Design review: a minibinder against the chemosensory protein CSP8 of Solenopsis invicta

The target is the putative chemosensory protein CSP8 from the fire ant Solenopsis invicta. The chosen site poses a mixed chemical problem. Its helices offer greasy side chains, including a tryptophan, but lysines are scattered among them, with a few acidic residues and a polar loop at the edges. A binder has to cover the greasy surface without stranding those charges. Both the structures and the outcomes below were computed, not measured: they are likely predictions from a structural model, and none has been verified.

Target sequence: MCILAEELQPYPSEYDIYVPKILANDVVRQKAVDCYLKKGPCTEQEKLATDLFRDALKTNCKKCGEKQKEHVKILTEWFVKNQPDTWKLIIENVDS

Starting binder, 86 residues: QQHHSSSNPTARYIRKMFLIFGSELDIDIFIEFMSVEELEDLAKEFENEIKKLKGKKSKDKKRKEKLIKDLEEALKKIREAIKRKQ

In the starting model, the binder's first helix did most of the work. Tyr13 packed on target Leu57, Thr76, Trp87 and Ile91, and Met17 and Phe21 lay further along. On the second helix, Ile29, Phe30 and Phe33 covered the stretch from target Glu77 to Lys81. Asp26, in the loop between these helices, made a backbone hydrogen bond to target Glu77, and Glu38 on the third helix formed a salt bridge with target Lys88. This was the first working design.

1. The first design combined three mutations on helix 1: T10Q, K16R and F21A. Thr10 had packed on target Ile91, Lys16 had hydrogen-bonded to the backbone of Leu57 and to Asn60, and Phe21 had packed on Lys69 and Lys73. As for T10Q, K16R and F21A together, the binder was predicted to end up binding much worse, so the working design stayed as it was. The model gave no trustworthy placement for the new side chains. Losing the large aromatic surface of Phe21 may have contributed, but the three changes cannot be separated.

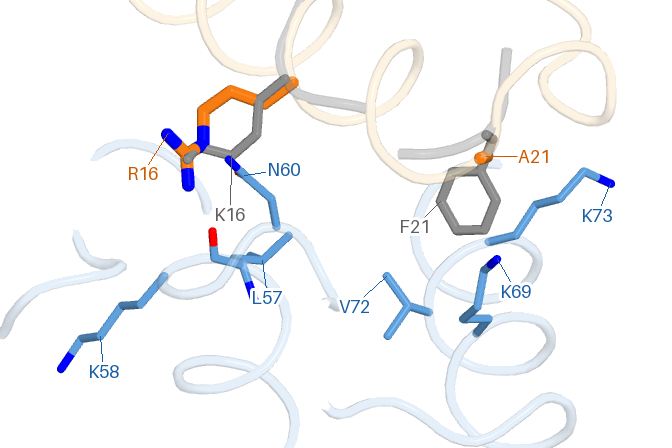
K16R and F21A laid onto the earlier design's pose, near target Leu57, Asn60, Lys69 and Lys73, with old side chains gray, new ones orange and target residues blue. The close-ups each come from a single predicted structure, whose polar contacts are dashed; some don't hold up in repeat predictions, and the text doesn't count them.

2. The next design carried one mutation, Y13T, in the middle of helix 1. Tyr13 had packed on target Leu57, Thr76, Trp87 and Ile91 and hydrogen-bonded to Thr76. Flagging Y13T: predicted to be looser than the working design, which was kept. No reliable pose emerged, so the new contacts cannot be read. The likely reason is size, since threonine is much too small to replace all that tyrosine covered.

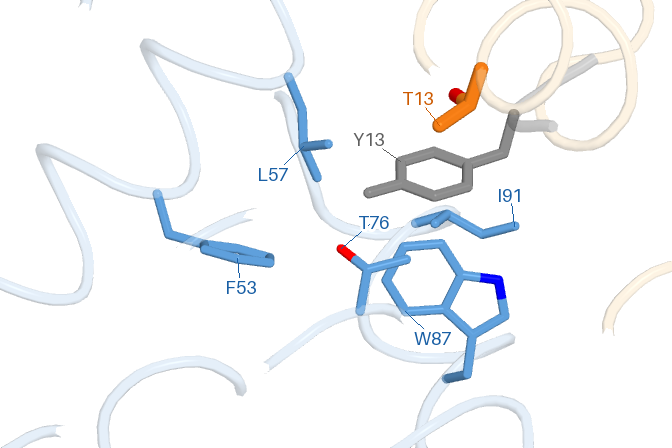
Y13T on helix 1, near target Leu57, Thr76, Trp87 and Ile91.

3. This design paired F21Y, near the end of helix 1, with I29E, at the start of helix 2. Phe21 had packed on target Lys69 and Lys73, and Ile29 on target Glu77. Predicted affinity for the target after F21Y and I29E: reduced. Neither mutation was carried forward. The interface was again not modelled with confidence. Placing a glutamate where isoleucine had met target Glu77 probably brought like charges together, though the share due to F21Y is unknown.

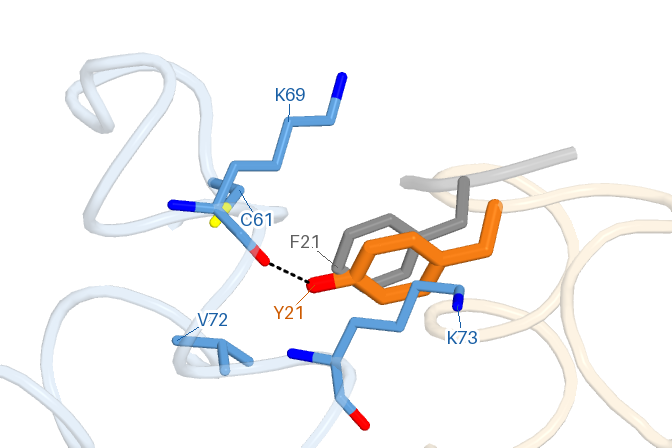
F21Y at the end of helix 1, near target Lys69, Val72 and Lys73.

4. Here P9A, at the start of helix 1, came with E24R, in the loop after it. Pro9 had packed on target Ile91 and Glu92, while Glu24 only grazed Lys73. The pair is worth a look, because it was predicted not to move binding to the target; the working design did not change. Ala9 had no lasting contact, and Arg24 made only slight contact with Lys73 and Glu77. Pro9's contacts were apparently worth little here, unless the arginine made up for them.

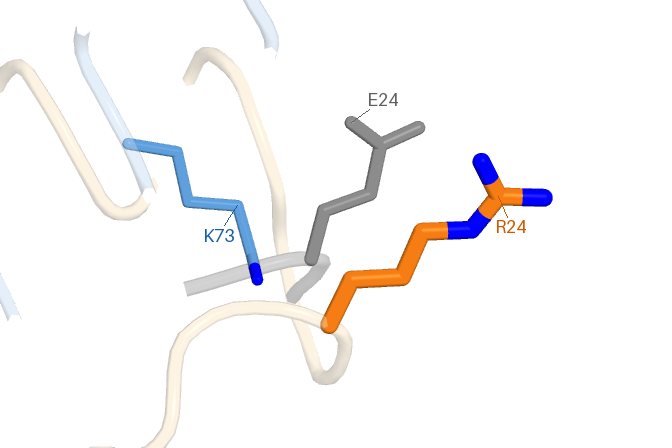
E24R in the loop after helix 1, near target Lys73.

5. The single mutation M17L changed a helix 1 residue that had packed on target Val72 and Thr76. As for M17L, the binder was expected to end up binding about as well as before, and Met17 was retained. Leu17 still packed on Thr76 but no longer on Val72. Nearby, Tyr13 lost its contacts with Thr76 and picked up Val94, and Lys16 lost its hydrogen bond to Asn60. Leucine and methionine are similar in size and greasiness, which probably explains the small effect.

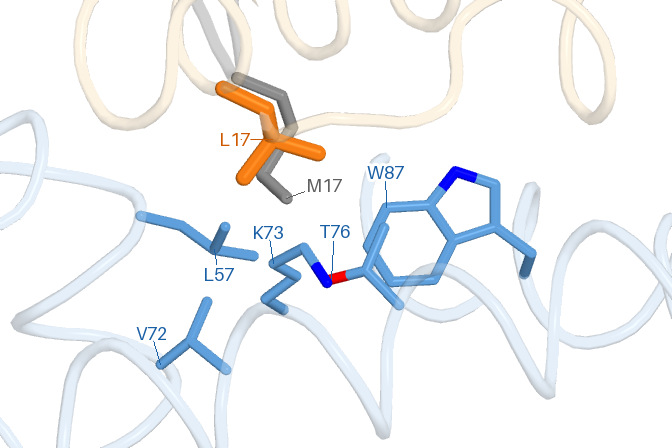
M17L on helix 1, near target Val72, Lys73 and Thr76.

6. Two helix 1 residues became leucine in this design, through Y13L and K16L. Tyr13 had its broad packing and its hydrogen bond to target Thr76; Lys16 had hydrogen bonds to the backbone of Leu57 and to Asn60. Flagging Y13L with K16L: modelled as looser than the working design, which stood. The new side chains had no dependable placement. Leucine cannot form side-chain hydrogen bonds, so the loss of polar contacts is a plausible cause, but the two mutations were not tested apart.

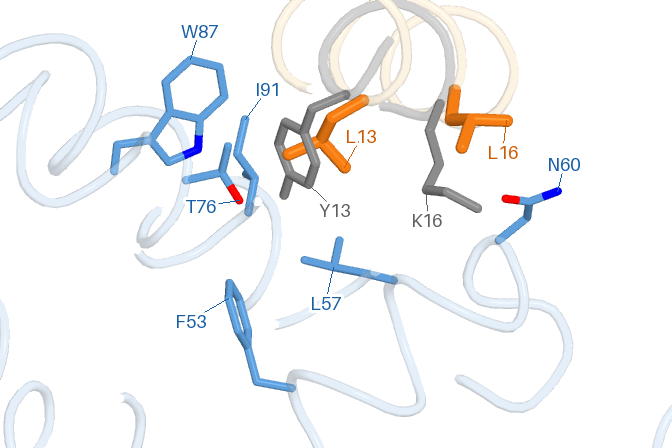
Y13L and K16L on helix 1, near target Leu57, Asn60, Thr76, Trp87 and Ile91.

7. Helix 2 was next, with F33V alone. Phe33 had packed on target Val80 and Lys81. Predicted affinity for the target after F33V: improved. Val33 was carried forward into a new working design. It kept Val80 and added Pro84 and Trp87, while neighboring Ile29 gained Lys81. The smaller side chain probably let the helix sit better against this greasy patch.

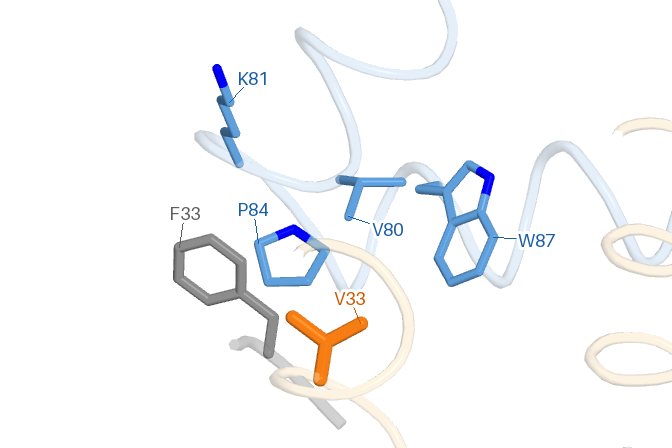
F33V on helix 2, near target Val80, Lys81, Pro84 and Trp87.

8. This design joined K16I on helix 1 with V33W on helix 2. In the current model, Lys16 made only light contact with target Leu57 and Asn60, whereas Val33 packed on Val80, Pro84 and Trp87. The pair is worth a look, because it was predicted to impair binding to the target severely; both were dropped. Ile16 packed on Asn60, and Trp33 kept all of valine's contacts and added Lys88. Elsewhere, though, Thr10 and Ile14 came away from target Trp87. The bulk of Trp33 may have displaced helix 1, but K16I could share the blame.

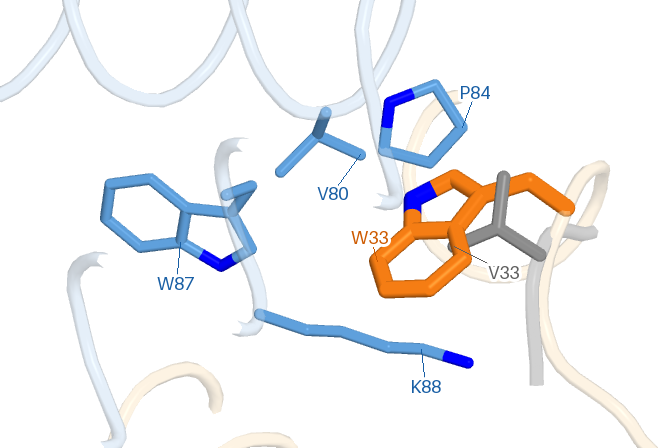
V33W on helix 2, near target Val80, Pro84, Trp87 and Lys88.

9. Y13T returned, now on the design with Val33. Tyr13 still packed on target Leu57, Thr76, Trp87 and Ile91 and hydrogen-bonded to Thr76. As for Y13T in this setting, the binder was predicted to end up binding worse, and Tyr13 stayed. This time the pose was readable: Thr13 reached only Trp87 and Ile91, and Thr10 and Ile14 both lost Trp87. The smaller side chain again seems to have left too much uncovered.

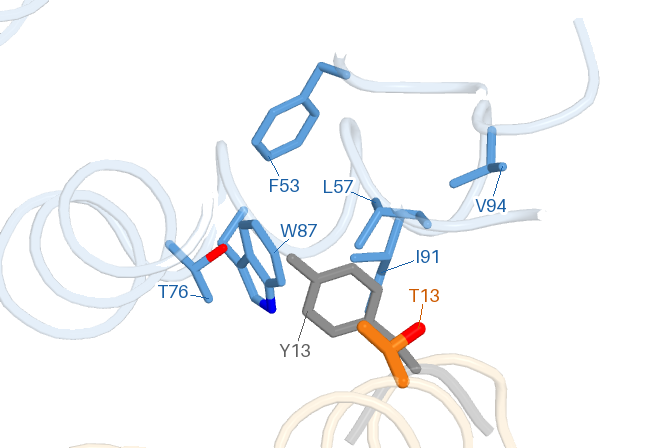
Y13T in the design with Val33, near target Leu57, Thr76, Trp87 and Ile91.

10. T10L and Y13F came together, one helical turn apart. Thr10 had packed on target Trp87; Tyr13 had its four packing partners and the hydrogen bond to Thr76. Flagging T10L with Y13F: probably tighter than the working design, by prediction, so both were carried forward. Leu10 packed on Trp87, Lys88 and Ile91, and Phe13 kept all four packing partners without the hydrogen bond. The added greasy surface of Leu10 is the likelier source of the gain, although neither mutation was tried alone.

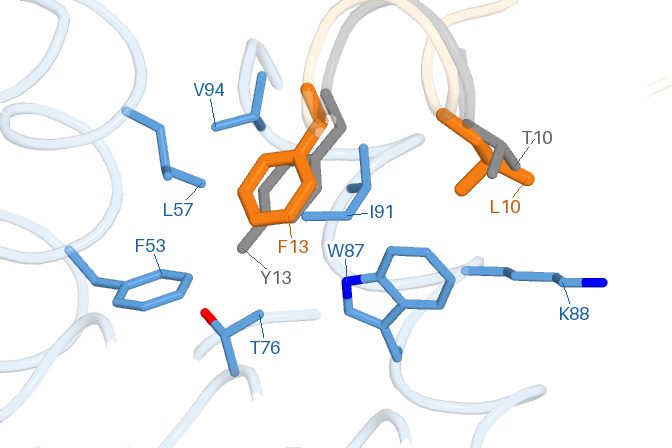
T10L and Y13F on helix 1, near target Leu57, Thr76, Trp87, Lys88 and Ile91.

11. Three mutations were combined here: K16Y, F21H and V33E. Lys16 had hydrogen-bonded to the backbone of target Leu57 and packed on Asn60. Phe21 had packed on Lys69 and Lys73, and Val33 on Pro84 and Trp87, with a backbone hydrogen bond to Lys88. Predicted affinity for the target after K16Y, F21H and V33E: unchanged, and none was kept. Tyr16 engaged Asn60 and Lys62, His21 kept both lysines and added a hydrogen bond to the backbone of Lys69, and Glu33 packed on Val80 and Pro84. Leu10, however, lost Trp87, Lys88 and Ile91. New polar contacts may have offset lost greasy ones.

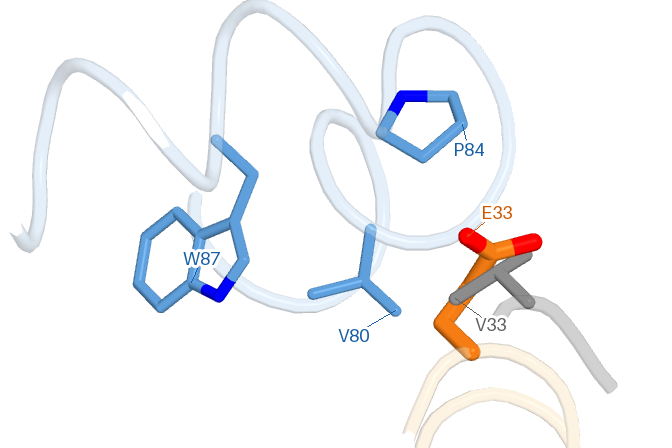
V33E on helix 2, near target Val80, Pro84 and Trp87.

12. All three mutations in this design, L10Q, K16H and M17Y, fell on helix 1. Leu10 had packed on target Trp87, Lys88 and Ile91, Lys16 had engaged Leu57 and Asn60, and Met17 had packed on Val72 and Thr76. The set is worth a look, because it was predicted to impair binding to the target heavily; the working design was unaltered. His16 held Asn60, and Tyr17 even gained contacts with Lys73. But Gln10 only skimmed Lys88 and Ile91, and Ile14 and Phe30 both lost Trp87. Swapping greasy Leu10 for a polar side chain probably hurt, though it was not isolated.

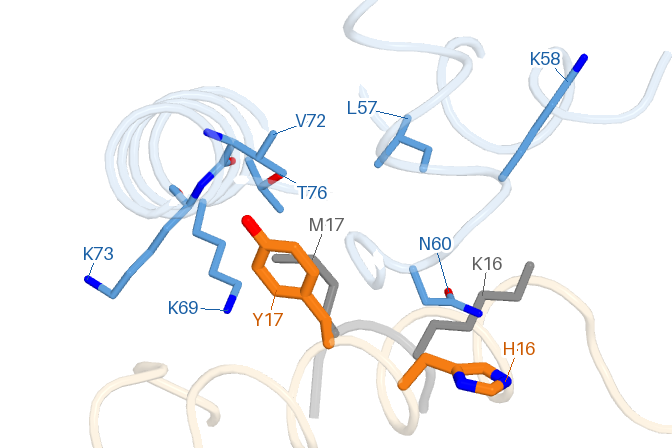
K16H and M17Y on helix 1, near target Leu57, Asn60, Val72, Lys73 and Thr76.

13. K16N on helix 1 was paired with S35N, in the loop after helix 2. Lys16 had hydrogen-bonded to the backbone of target Leu57 and packed on Asn60; Ser35 had no lasting contact. As for K16N and S35N, the binder was predicted to end up binding better, and both entered the working design. Asn16 hydrogen-bonded to Asn60 and packed on it, while Asn35 still touched nothing steadily. A short, uncharged polar side chain may suit polar Asn60 better than a long charged one, but S35N cannot be ruled out as a contributor.

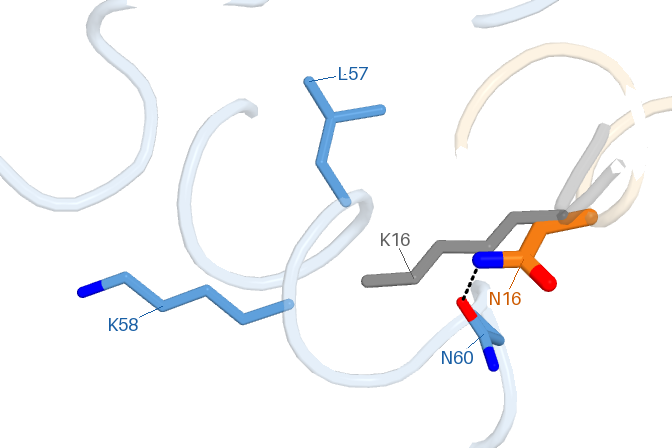
K16N on helix 1, near target Leu57, Lys58 and Asn60.

14. S6L, P9K and F13T, all on helix 1, made up the next design. Ser6 had no steady contact, Pro9 only brushed target Ile91 and Glu92, and Phe13 packed on Leu57, Thr76, Trp87 and Ile91. Flagging S6L, P9K and F13T: predicted to be tighter than the working design, so all three were adopted. Leu6 packed on Lys88 and Glu92, and Lys9 hydrogen-bonded to the backbone of Glu92. Thr13 kept only Ile91, and Asp26 regained its backbone hydrogen bond to Glu77. The new contacts at the start of the helix probably outweighed those given up at 13, but the three were not separated.

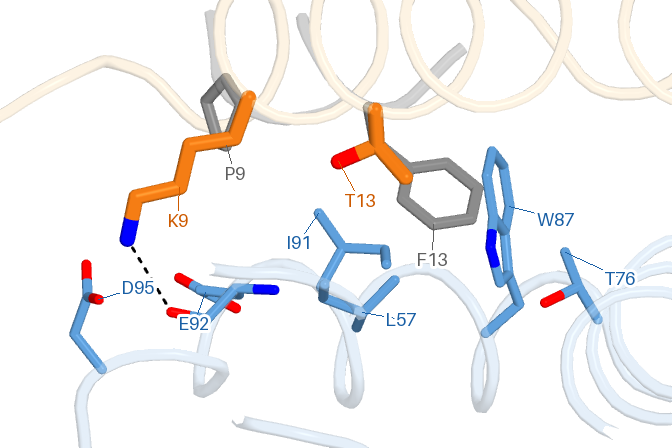
P9K and F13T on helix 1, near target Leu57, Thr76, Trp87, Ile91 and Glu92.

15. Q1N changed the binder's first residue, in a loop where Gln1 had no steady contact with the target. Predicted affinity for the target after Q1N: unchanged, and Gln1 was kept. Asn1 made no steady contact either. The one difference was that Ile20 now packed on target Lys69. A mild polar swap away from the interface would be expected to do little.

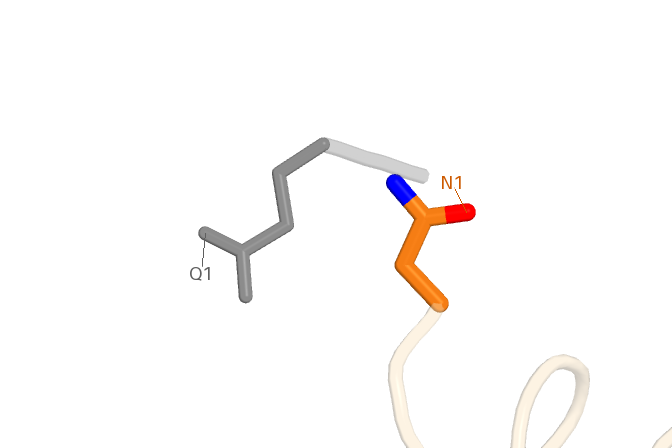
Q1N, with the old binder laid onto the new pose; no target residue is close enough to be drawn.

16. L10F and I20V sat towards opposite ends of helix 1's contact face. Leu10 had packed on target Trp87, Lys88 and Ile91, while Ile20 made only light contact with Asn60, Cys61 and Lys69. The pair is worth a look, because it was predicted to impair binding to the target, and neither was taken up. Phe10 lost Ile91, Val20 packed on Cys61 and Lys69, and Ile14 and Phe30 both lost Trp87. The larger ring at 10 may have disturbed the packing around Trp87, though I20V was present too.

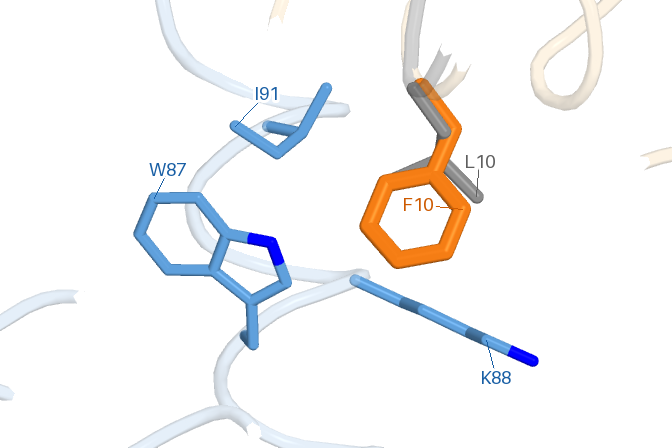
L10F on helix 1, near target Trp87, Lys88 and Ile91.

The overall best was therefore the fourteenth design, predicted to bind far better than the start and modelled with a confident interface.

Final sequence: QQHHSLSNKLARTIRNMFLIFGSELDIDIFIEVMNVEELEDLAKEFENEIKKLKGKKSKDKKRKEKLIKDLEEALKKIREAIKRKQ

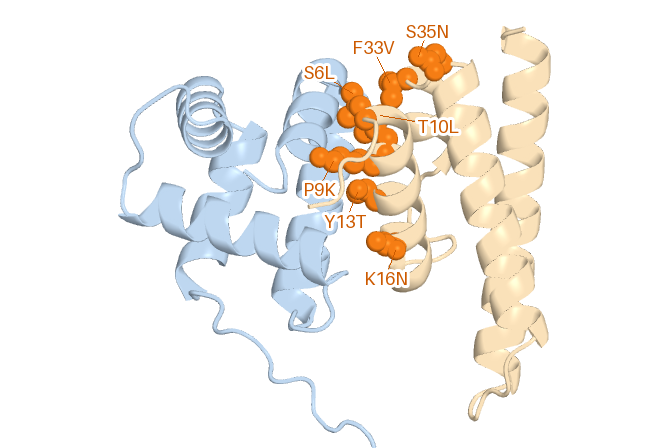
The whole final complex, target in pale blue and binder in pale orange, with side chains that differ from the start shown as orange spheres.

What this target wants, as far as the predictions go, is a greasy core with small, well-placed polar contacts around it. The core centers on target Trp87, which Leu10, Ile14 and Phe30 all touch in the final model. The predictions favor leucine at 10; glutamine and phenylalanine there appeared only in losing combinations. At 33 they favor valine over phenylalanine, the clearest single result. Tryptophan at 33 came with a large loss, and glutamate was tolerated, both in company.

Position 13 depends on its surroundings. Threonine was predicted to be worse than tyrosine twice, yet it belonged to the best design once Leu6, Lys9 and Leu10 were present. Position 17 accepts methionine or leucine. Phenylalanine at 21 is the safest choice beside target Lys69 and Lys73, since alanine and tyrosine sat in losing sets and histidine in a neutral one.

Near the edges, the predictions favor a short polar asparagine at 16, facing target Asn60, and leucine at 6 with lysine at 9, near target Lys88 and Glu92. The support for each comes from combined mutations. Ile29, Asp26 and Glu38 are best left alone: the one change tried among them, glutamate at 29 facing target Glu77, was in a losing pair. Above all, the predictions advise against mutations that pull helix 1 away from Trp87, even when the new side chain gains contacts of its own.